# Side-chain swaps in a nanobody against a FixH family protein

The target was a FixH family protein from Cypionkella, and the sequence used may represent only one domain of it. Its site consisted of a short stretch of strand and neighbouring loops, where methionines lay among glycines and acidic residues. The binder was a 113-residue nanobody.

Target sequence: MNIKHPARSFVLAQALTLAATFGALAAPEDYTFKIIGSELHQGAGAAITVSPTDLRTNAPASDAVIFTTRLDMAPEGMEGMTTPVEAVASGIPGQYQFKADLAMAGDWRFQIAAKVQGEAETVQGELILGVKP

Starting nanobody: DVQLVESGGGLVQPGGSLRLSCAASESIISVYPMAWYRQGPGEQRELVAVIDTRGSTKYADSVKGRFTISRDNAKNMVYLLMSNLRPEDTAVYYCNRILHKPWGQGTQVTVSS

Predicted complex (target, then binder):
Amino acid sequence: MNIKHPARSFVLAQALTLAATFGALAAPEDYTFKIIGSELHQGAGAAITVSPTDLRTNAPASDAVIFTTRLDMAPEGMEGMTTPVEAVASGIPGQYQFKADLAMAGDWRFQIAAKVQGEAETVQGELILGVKP
Amino acid sequence: DVQLVESGGGLVQPGGSLRLSCAASESIISVYPMAWYRQGPGEQRELVAVIDTRGSTKYADSVKGRFTISRDNAKNMVYLLMSNLRPEDTAVYYCNRILHKPWGQGTQVTVSS
Repeated sequence: MNIKHPARSFVLAQALTLAATFGALAAPEDYTFKIIGSELHQGAGAAITVSPTDLRTNAPASDAVIFTTRLDMAPEGMEGMTTPVEAVASGIPGQYQFKADLAMAGDWRFQIAAKVQGEAETVQGELILGVKP
Repeated sequence: DVQLVESGGGLVQPGGSLRLSCAASESIISVYPMAWYRQGPGEQRELVAVIDTRGSTKYADSVKGRFTISRDNAKNMVYLLMSNLRPEDTAVYYCNRILHKPWGQGTQVTVSS
């Protein structure tokens, strides 16, 4: 045997890499939440629309159930500045709409937990909402 | 149904002090962010001070360093301590959740020059 076949060594490394990705179970970091729509202004009944997106496929999660939300002004140092978040129908698969009173301009933190069909673990996300006067 | 009753207003000279009080049901002060607003003659109602459920505060620039918002959850009270009062602080002062409704009667503060 003169030499080892370089392609076989490279193929073995490739095969081990592929085997490491075989059990690609979704994790919370495989999703991102995106804000959909126009800028937010302070006021009653602001509409907030989010889209949980699977980063592996770049597709919206149309079979998500959002079961926990929190909206506060922690980015402004006011974690106790909270407002109720009401889920409303968006009519668009993969888009999830909420109503909330945004009583102050500034940055709001929107924390979201969702169950996505086919995923073993809770998908969590955090958005910073810039709220203008 | 919760009622908010403001008190402690009055006539004061420039540079003087007043403490406003806001009485509410015990179920509202400890669970919601609370605020003081004011409305001067011919002006829109403006946010003056806010206190969140954790005790963090924020103030309008025009009152920063002169006004202090506080609360007493055991007494179900919110306060506004106003110091170094100026004629432009003349207004009806309102206490509320950081939401529109309902507004109380307010308490008149008049700073005479």

All structures and outcomes described here were computed, and none was measured. Residues are numbered sequentially along each chain, not by an antibody scheme. Each mutant was made from the running best, initially the starting nanobody, and compared with it.

## 1. D52Q, R54L and L99K

In the binder's CDR2, Asp52 packed against target Met78, Gly80 and Met81 and hydrogen-bonded to the backbone of the latter two. Binder Arg54 touched target Gly80, and Leu99 in CDR3 touched target Asp101. Swapping all three brought a large predicted loss, and the mutant was discarded. It could not be placed reliably on the target. Disrupting Asp52's hydrogen bonds was a plausible cause, though the swaps could not be separated.

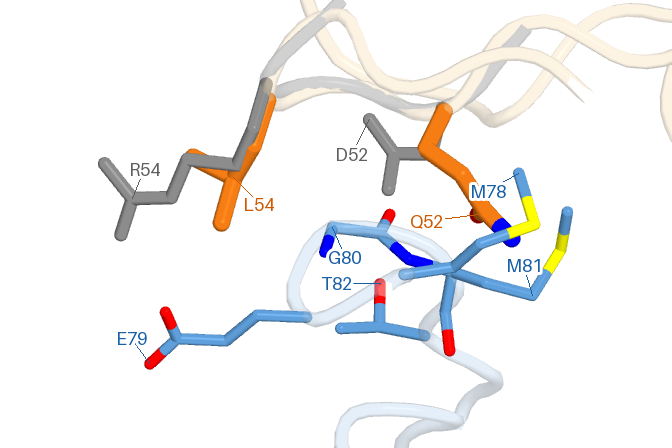
D52Q and R54L are overlaid on the earlier pose near target Met78 to Thr82, with old side chains gray, new ones orange and target residues blue. In every panel, a dashed line is a polar contact in that particular model; the description keeps to bonds found in a majority of the models.

## 2. D52E

This swap kept the charge of binder Asp52, which bonded to the target's Gly80 and Met81 backbone, but added one methylene. Predicted affinity was far lower, so aspartate stayed. No dependable binding arrangement emerged. Charge alone was evidently insufficient, and the longer side chain probably overshot its partners.

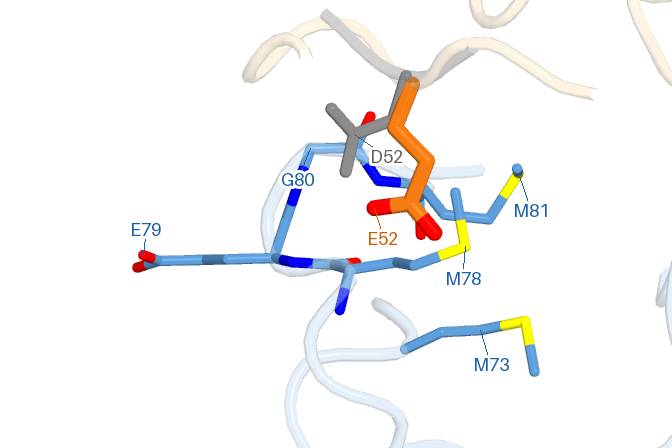
D52E is overlaid on the earlier pose beside target Met78, Gly80 and Met81.

## 3. L99M

Binder Leu99, which touched only target Asp101, became methionine. The swap was predicted to improve binding, and this mutant became the running best. Met99 kept that contact and also reached target Gly43, Ala44 and Ala103. Its longer, unbranched side chain probably bridged the two target loops better than leucine could.

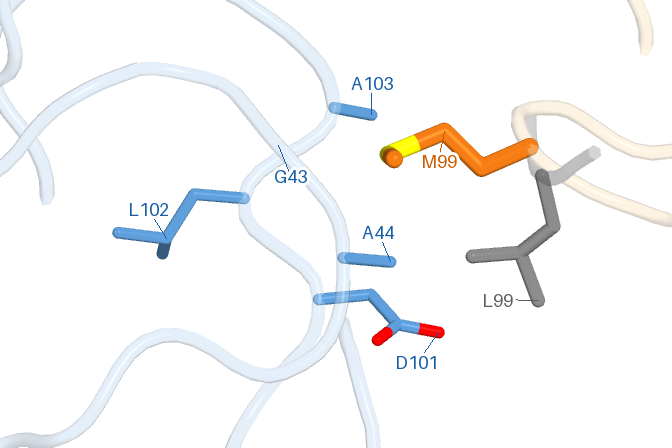
L99M is shown with target Gly43, Ala44, Asp101 and Ala103.

## 4. K58Y and M99L

Binder Lys58 in CDR2 lay against target Met78 and Met104, while Met99 spanned the loops bearing target Ala44 and Asp101. Together, the swaps were predicted to impair binding severely, and neither was kept. Tyr58 still touched both methionines, but Leu99 lost target Gly43 and Ala44, and binder Val50 shifted from target Met81 to Met78. Leucine's shorter reach likely explained part of the loss. Tyrosine may have added to it by removing a positive charge near target Glu76.

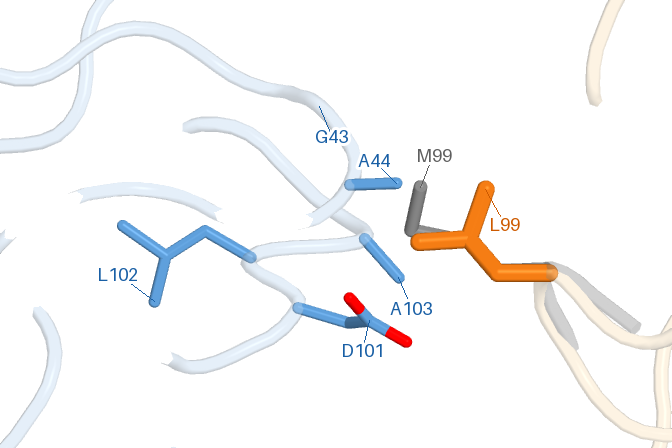
M99L is shown with target Gly43, Ala44, Asp101 and Ala103.

## 5. S56K and I98Q

Binder Ser56 in CDR2 hydrogen-bonded to the backbone of target Gly77 and touched Met78. Binder Ile98 in CDR3 packed against target Met81, Ala103 and Met104. The pair of swaps gave a predicted gain and was carried forward. Lys56 retained only the Met78 contact, while Gln98 traded hydrophobic packing for a hydrogen bond to the target's Thr82 backbone. Binder Pro33 also gained contact with Thr82. The new bond may have helped, as might extra positive charge near an acidic loop, but neither swap was tested alone.

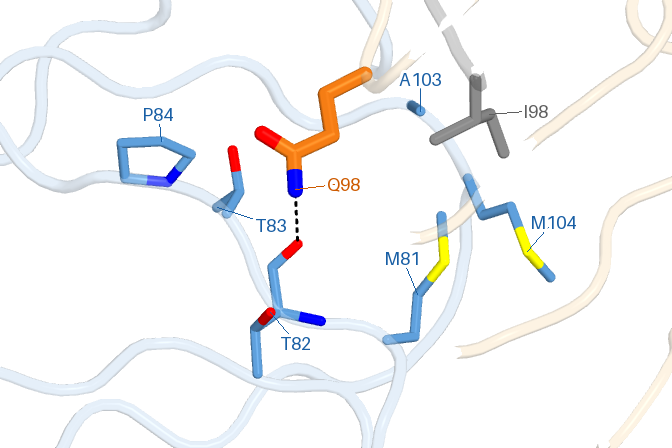
I98Q is shown with target Met81, Thr82, Ala103 and Met104.

## 6. D52N and K58Y

Binder Asp52 packed against target Met78, Gly80 and Met81 and bonded to the Gly80 backbone. Binder Lys58 formed a salt bridge with target Glu76 and touched Met78 and Met104. Neutralizing both was predicted to diminish binding sharply, so the running best stood. The mutant's position on the target was uncertain. Asparagine preserves aspartate's size but replaces an acceptor with a donor, and tyrosine cannot form a salt bridge, so either could have been responsible.

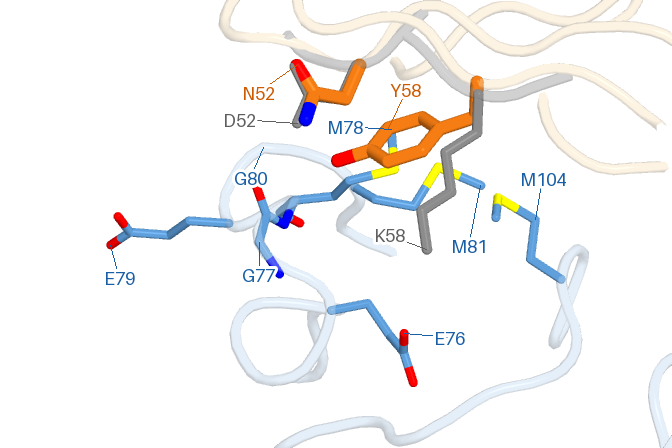
K58Y and D52N are overlaid on the earlier pose beside target Glu76 to Met81 and Met104.

## 7. V50F, R54N and K58F

In the binder's CDR2, Val50 touched target Met81 and Met104, Arg54 touched Glu79, and Lys58 paired with Glu76 while lying on Met78 and Met104. The triple swap produced a large predicted loss and was set aside. Modelling yielded no credible complex. Aromatic rings often pack well with methionine, but two may have crowded this patch, and the Glu76 salt bridge was no longer possible.

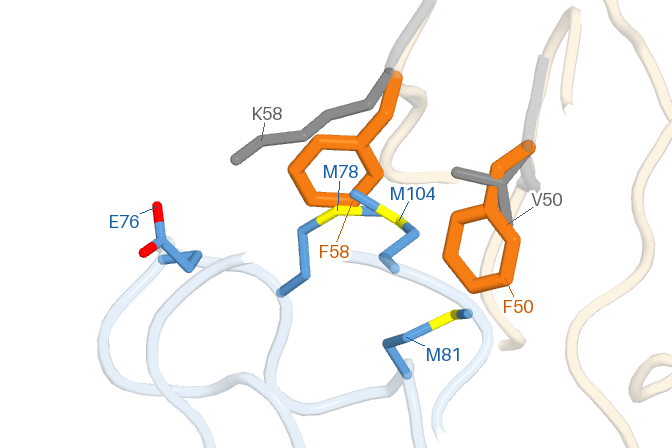
K58F and V50F are overlaid on the earlier pose with target Glu76, Met78, Met81 and Met104.

## 8. P33Y

Binder Pro33 in CDR1 rested on target Met81 and Thr82. With tyrosine there, predicted affinity was higher, making this the running best. Tyr33 kept both contacts and added target Ala103, suggesting that its ring covered surface that proline left open. Elsewhere, binder Val50 gained target Met78 and Lys58 packed against Glu76. The gain came even though binder Lys56 left Met78 and Gln98 lost its bond to Thr82.

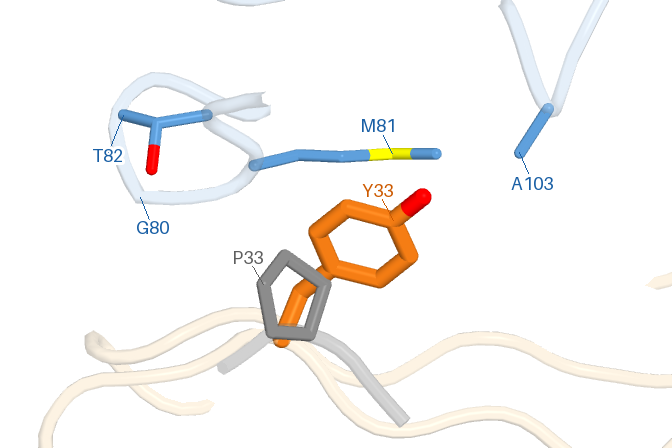
P33Y is shown with target Met81, Thr82 and Ala103.

## 9. T53Q

Binder Thr53 in CDR2 packed against target Gly80, and their backbones shared a hydrogen bond. Glutamine was predicted to impair binding greatly and was not adopted. The mutant had no convincing placement. Although a backbone bond needs no particular side chain, it requires a close approach, which the longer glutamine may have obstructed.

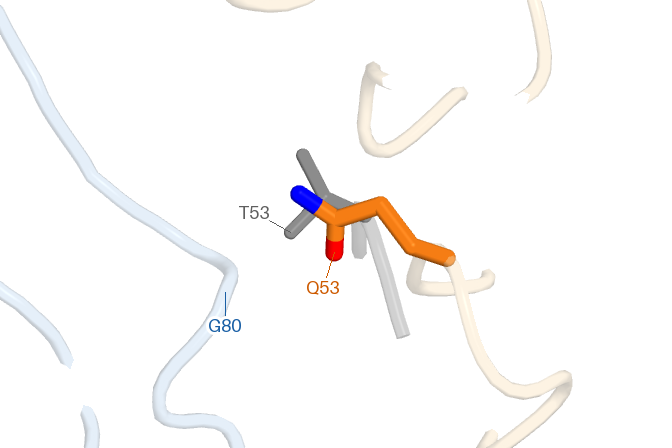
T53Q is shown beside target Gly80.

## 10. Y33V

Valine replaced binder Tyr33, which covered target Met81, Thr82 and Ala103. A predicted loss followed, and tyrosine was retained. Val33 reached only Met81. Binder Lys56 and Gln98 recovered their earlier contacts, while Val50 lost target Met78 and Lys58 lost Glu76. Valine was probably too small to replace the ring's packing.

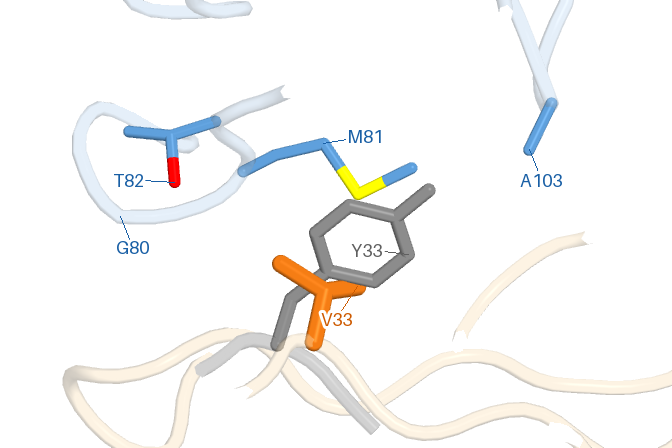
Y33V is shown with target Met81, Thr82 and Ala103.

## 11. T57W and K58F

Binder Thr57 in CDR2 only grazed target Met78, whereas Lys58 packed against Glu76, Met78 and Met104. Predicted affinity fell steeply with the two aromatic swaps, and both were dropped. No trustworthy complex was obtained. Every mutant with a ring at binder position 58 had fared poorly, hinting that lysine's charge and flexibility mattered, but each also carried another swap.

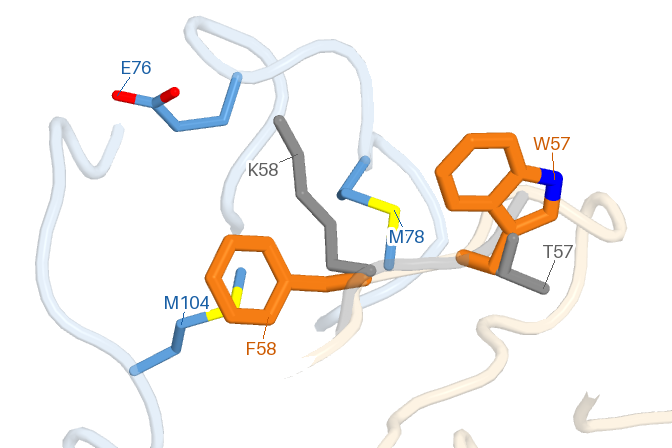
K58F and T57W are overlaid on the earlier pose near target Glu76, Met78 and Met104.

## 12. D52P

Proline replaced binder Asp52, which sat against target Met78, Gly80 and Met81 and bonded to the Gly80 backbone. The result was a large predicted loss, leaving the running best unchanged. The mutant found no reliable fit. Proline's side chain cannot hydrogen-bond, and its ring may also have distorted CDR2.

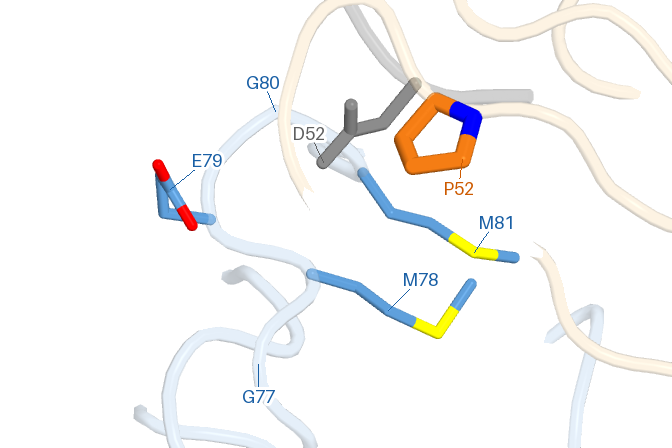
D52P is shown with target Gly77 to Met81.

## 13. T53S, R54N and H100N

Binder Thr53 shared a backbone bond with target Gly80, Arg54 formed a salt bridge with target Glu79, and His100 in CDR3 brushed target Pro84. These swaps were predicted to boost binding, and all three entered the running best. Ser53 kept the backbone bond and also hydrogen-bonded to the Gly80 backbone through its side chain. Asn54 only skimmed target Glu79 and Gly80, Asn100 had no persistent contact, and binder Gln98 regained its bond to target Thr82. Better backbone bonding may have outweighed the lost salt bridge, although no single swap could be credited.

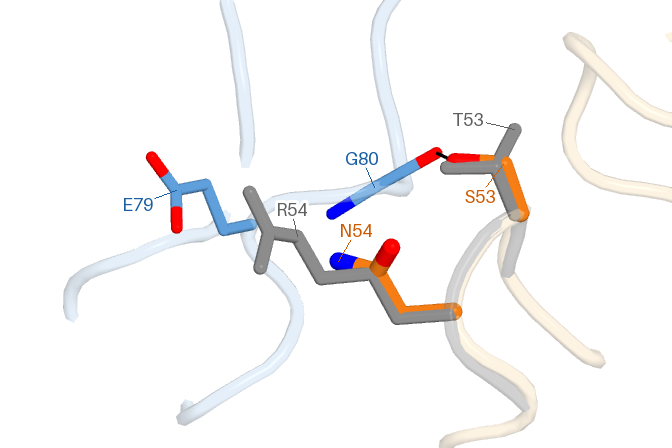
T53S and R54N are shown beside target Glu79 and Gly80.

## 14. Q98S

Binder Gln98, hydrogen-bonded to the target's Thr82 backbone, was shortened to serine. Predicted affinity was lower, so glutamine remained. Ser98 made only glancing contact with target Asp101, and a new bond from the binder's Asn100 backbone to Asp101 did not compensate. Serine was probably too short to reach the strand.

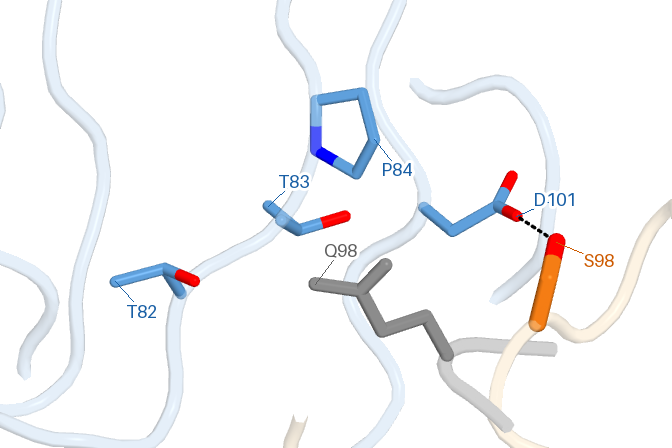
Q98S is shown with target Thr82 to Pro84 and Asp101.

## 15. Y33W

Binder Tyr33, lying on target Met81, Thr82 and Ala103, was enlarged to tryptophan. This was predicted to diminish binding markedly, and the mutant was rejected. Trp33 kept those contacts and bonded to the Thr82 backbone, while binder Lys58 formed a salt bridge with target Glu76. However, binder Ser53 lost its backbone-to-backbone bond with target Gly80, Gln98 lost its bond to Thr82, and Val50 lost Met104. The larger ring seemed to win its own contacts by displacing its neighbours.

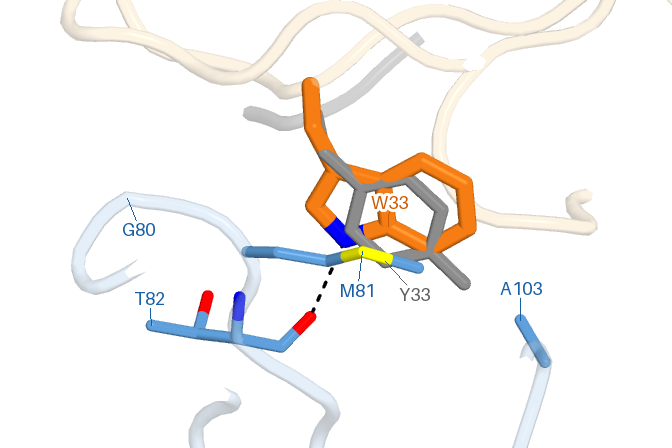
Y33W is shown with target Gly80, Met81, Thr82 and Ala103.

## 16. Y33P

This swap restored the original proline in place of binder Tyr33, the partner of target Met81, Thr82 and Ala103. It brought a predicted loss and was not kept. Pro33 touched only Met81, and binder Val50 lost target Met78, although Lys56 gained a bond to the target's Gly77 backbone. Like valine, proline probably covered too little surface.

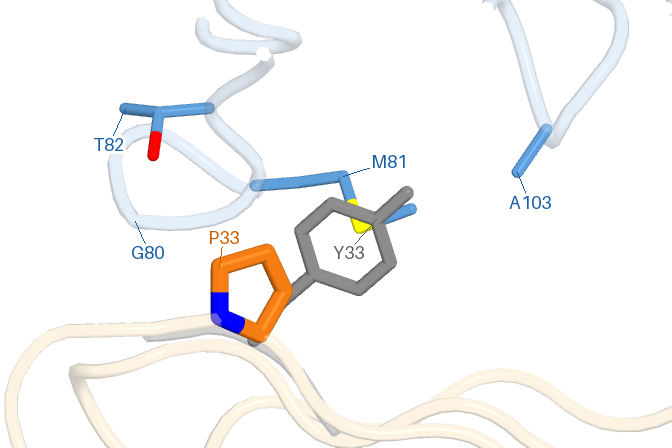
Y33P is shown with target Met81, Thr82 and Ala103.

## 17. D52I and K56S

Binder Asp52 still bonded to target Gly80 and packed between Met78 and Met81, while binder Lys56 touched Met78. The double mutant's predicted affinity was far lower, and the running best was retained. Its binding arrangement remained unresolved. Earlier designs had accommodated Ser56, so the likelier cause was isoleucine, whose side chain cannot hydrogen-bond.

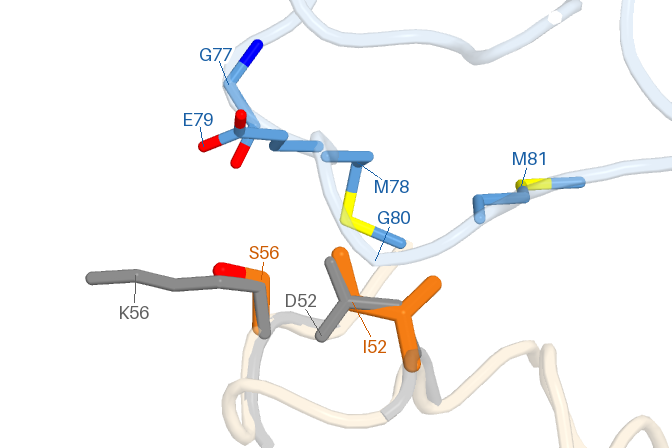
D52I and K56S are overlaid on the earlier pose beside target Gly77 to Met81.

## What the predictions favor

The overall best was mutant 13, which carried P33Y, T53S, R54N, S56K, I98Q, L99M and H100N. Its interface was modelled with confidence, and its predicted affinity was far higher than that of the starting nanobody.

Final nanobody: DVQLVESGGGLVQPGGSLRLSCAASESIISVYYMAWYRQGPGEQRELVAVIDSNGKTKYADSVKGRFTISRDNAKNMVYLLMSNLRPEDTAVYYCNRQMNKPWGQGTQVTVSS

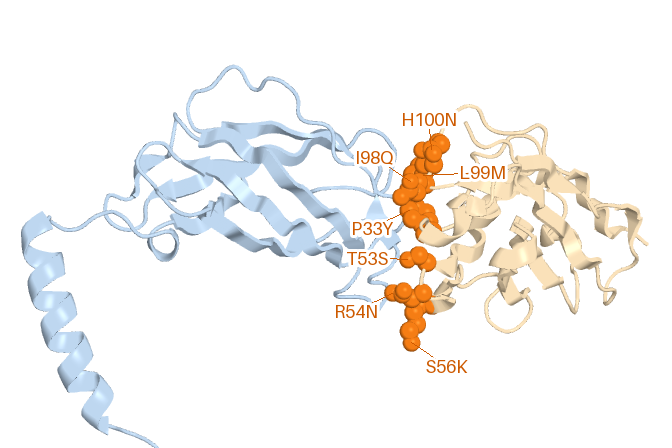
The final complex is shown with the target pale blue, the binder pale orange and the side chains that differ from the start as orange spheres.

The predictions favored short polar side chains against the target backbone at Gly80: aspartate at binder position 52 and serine, or the original threonine, at 53. Beside them, target Met78, Met81 and Met104 offered a hydrophobic patch for binder Val50, with support from framework Leu47 and the flexible chains of Lys56 and Lys58, the latter also reaching target Glu76.

Elsewhere, reach appeared decisive. The favored choices were tyrosine at binder position 33 to cover target Met81, Thr82 and Ala103, glutamine at 98 to bond with the Thr82 backbone, and methionine at 99 to span Ala44, Asp101 and Ala103. The salt bridge from binder position 54 to target Glu79 appeared dispensable.

The predictions argued against replacing binder Asp52, even with glutamate, lengthening position 53, shortening 98, or making 33 either small or as bulky as tryptophan. Aromatic rings at 50, 57 and 58 also looked unfavorable, though they were tested only alongside other swaps.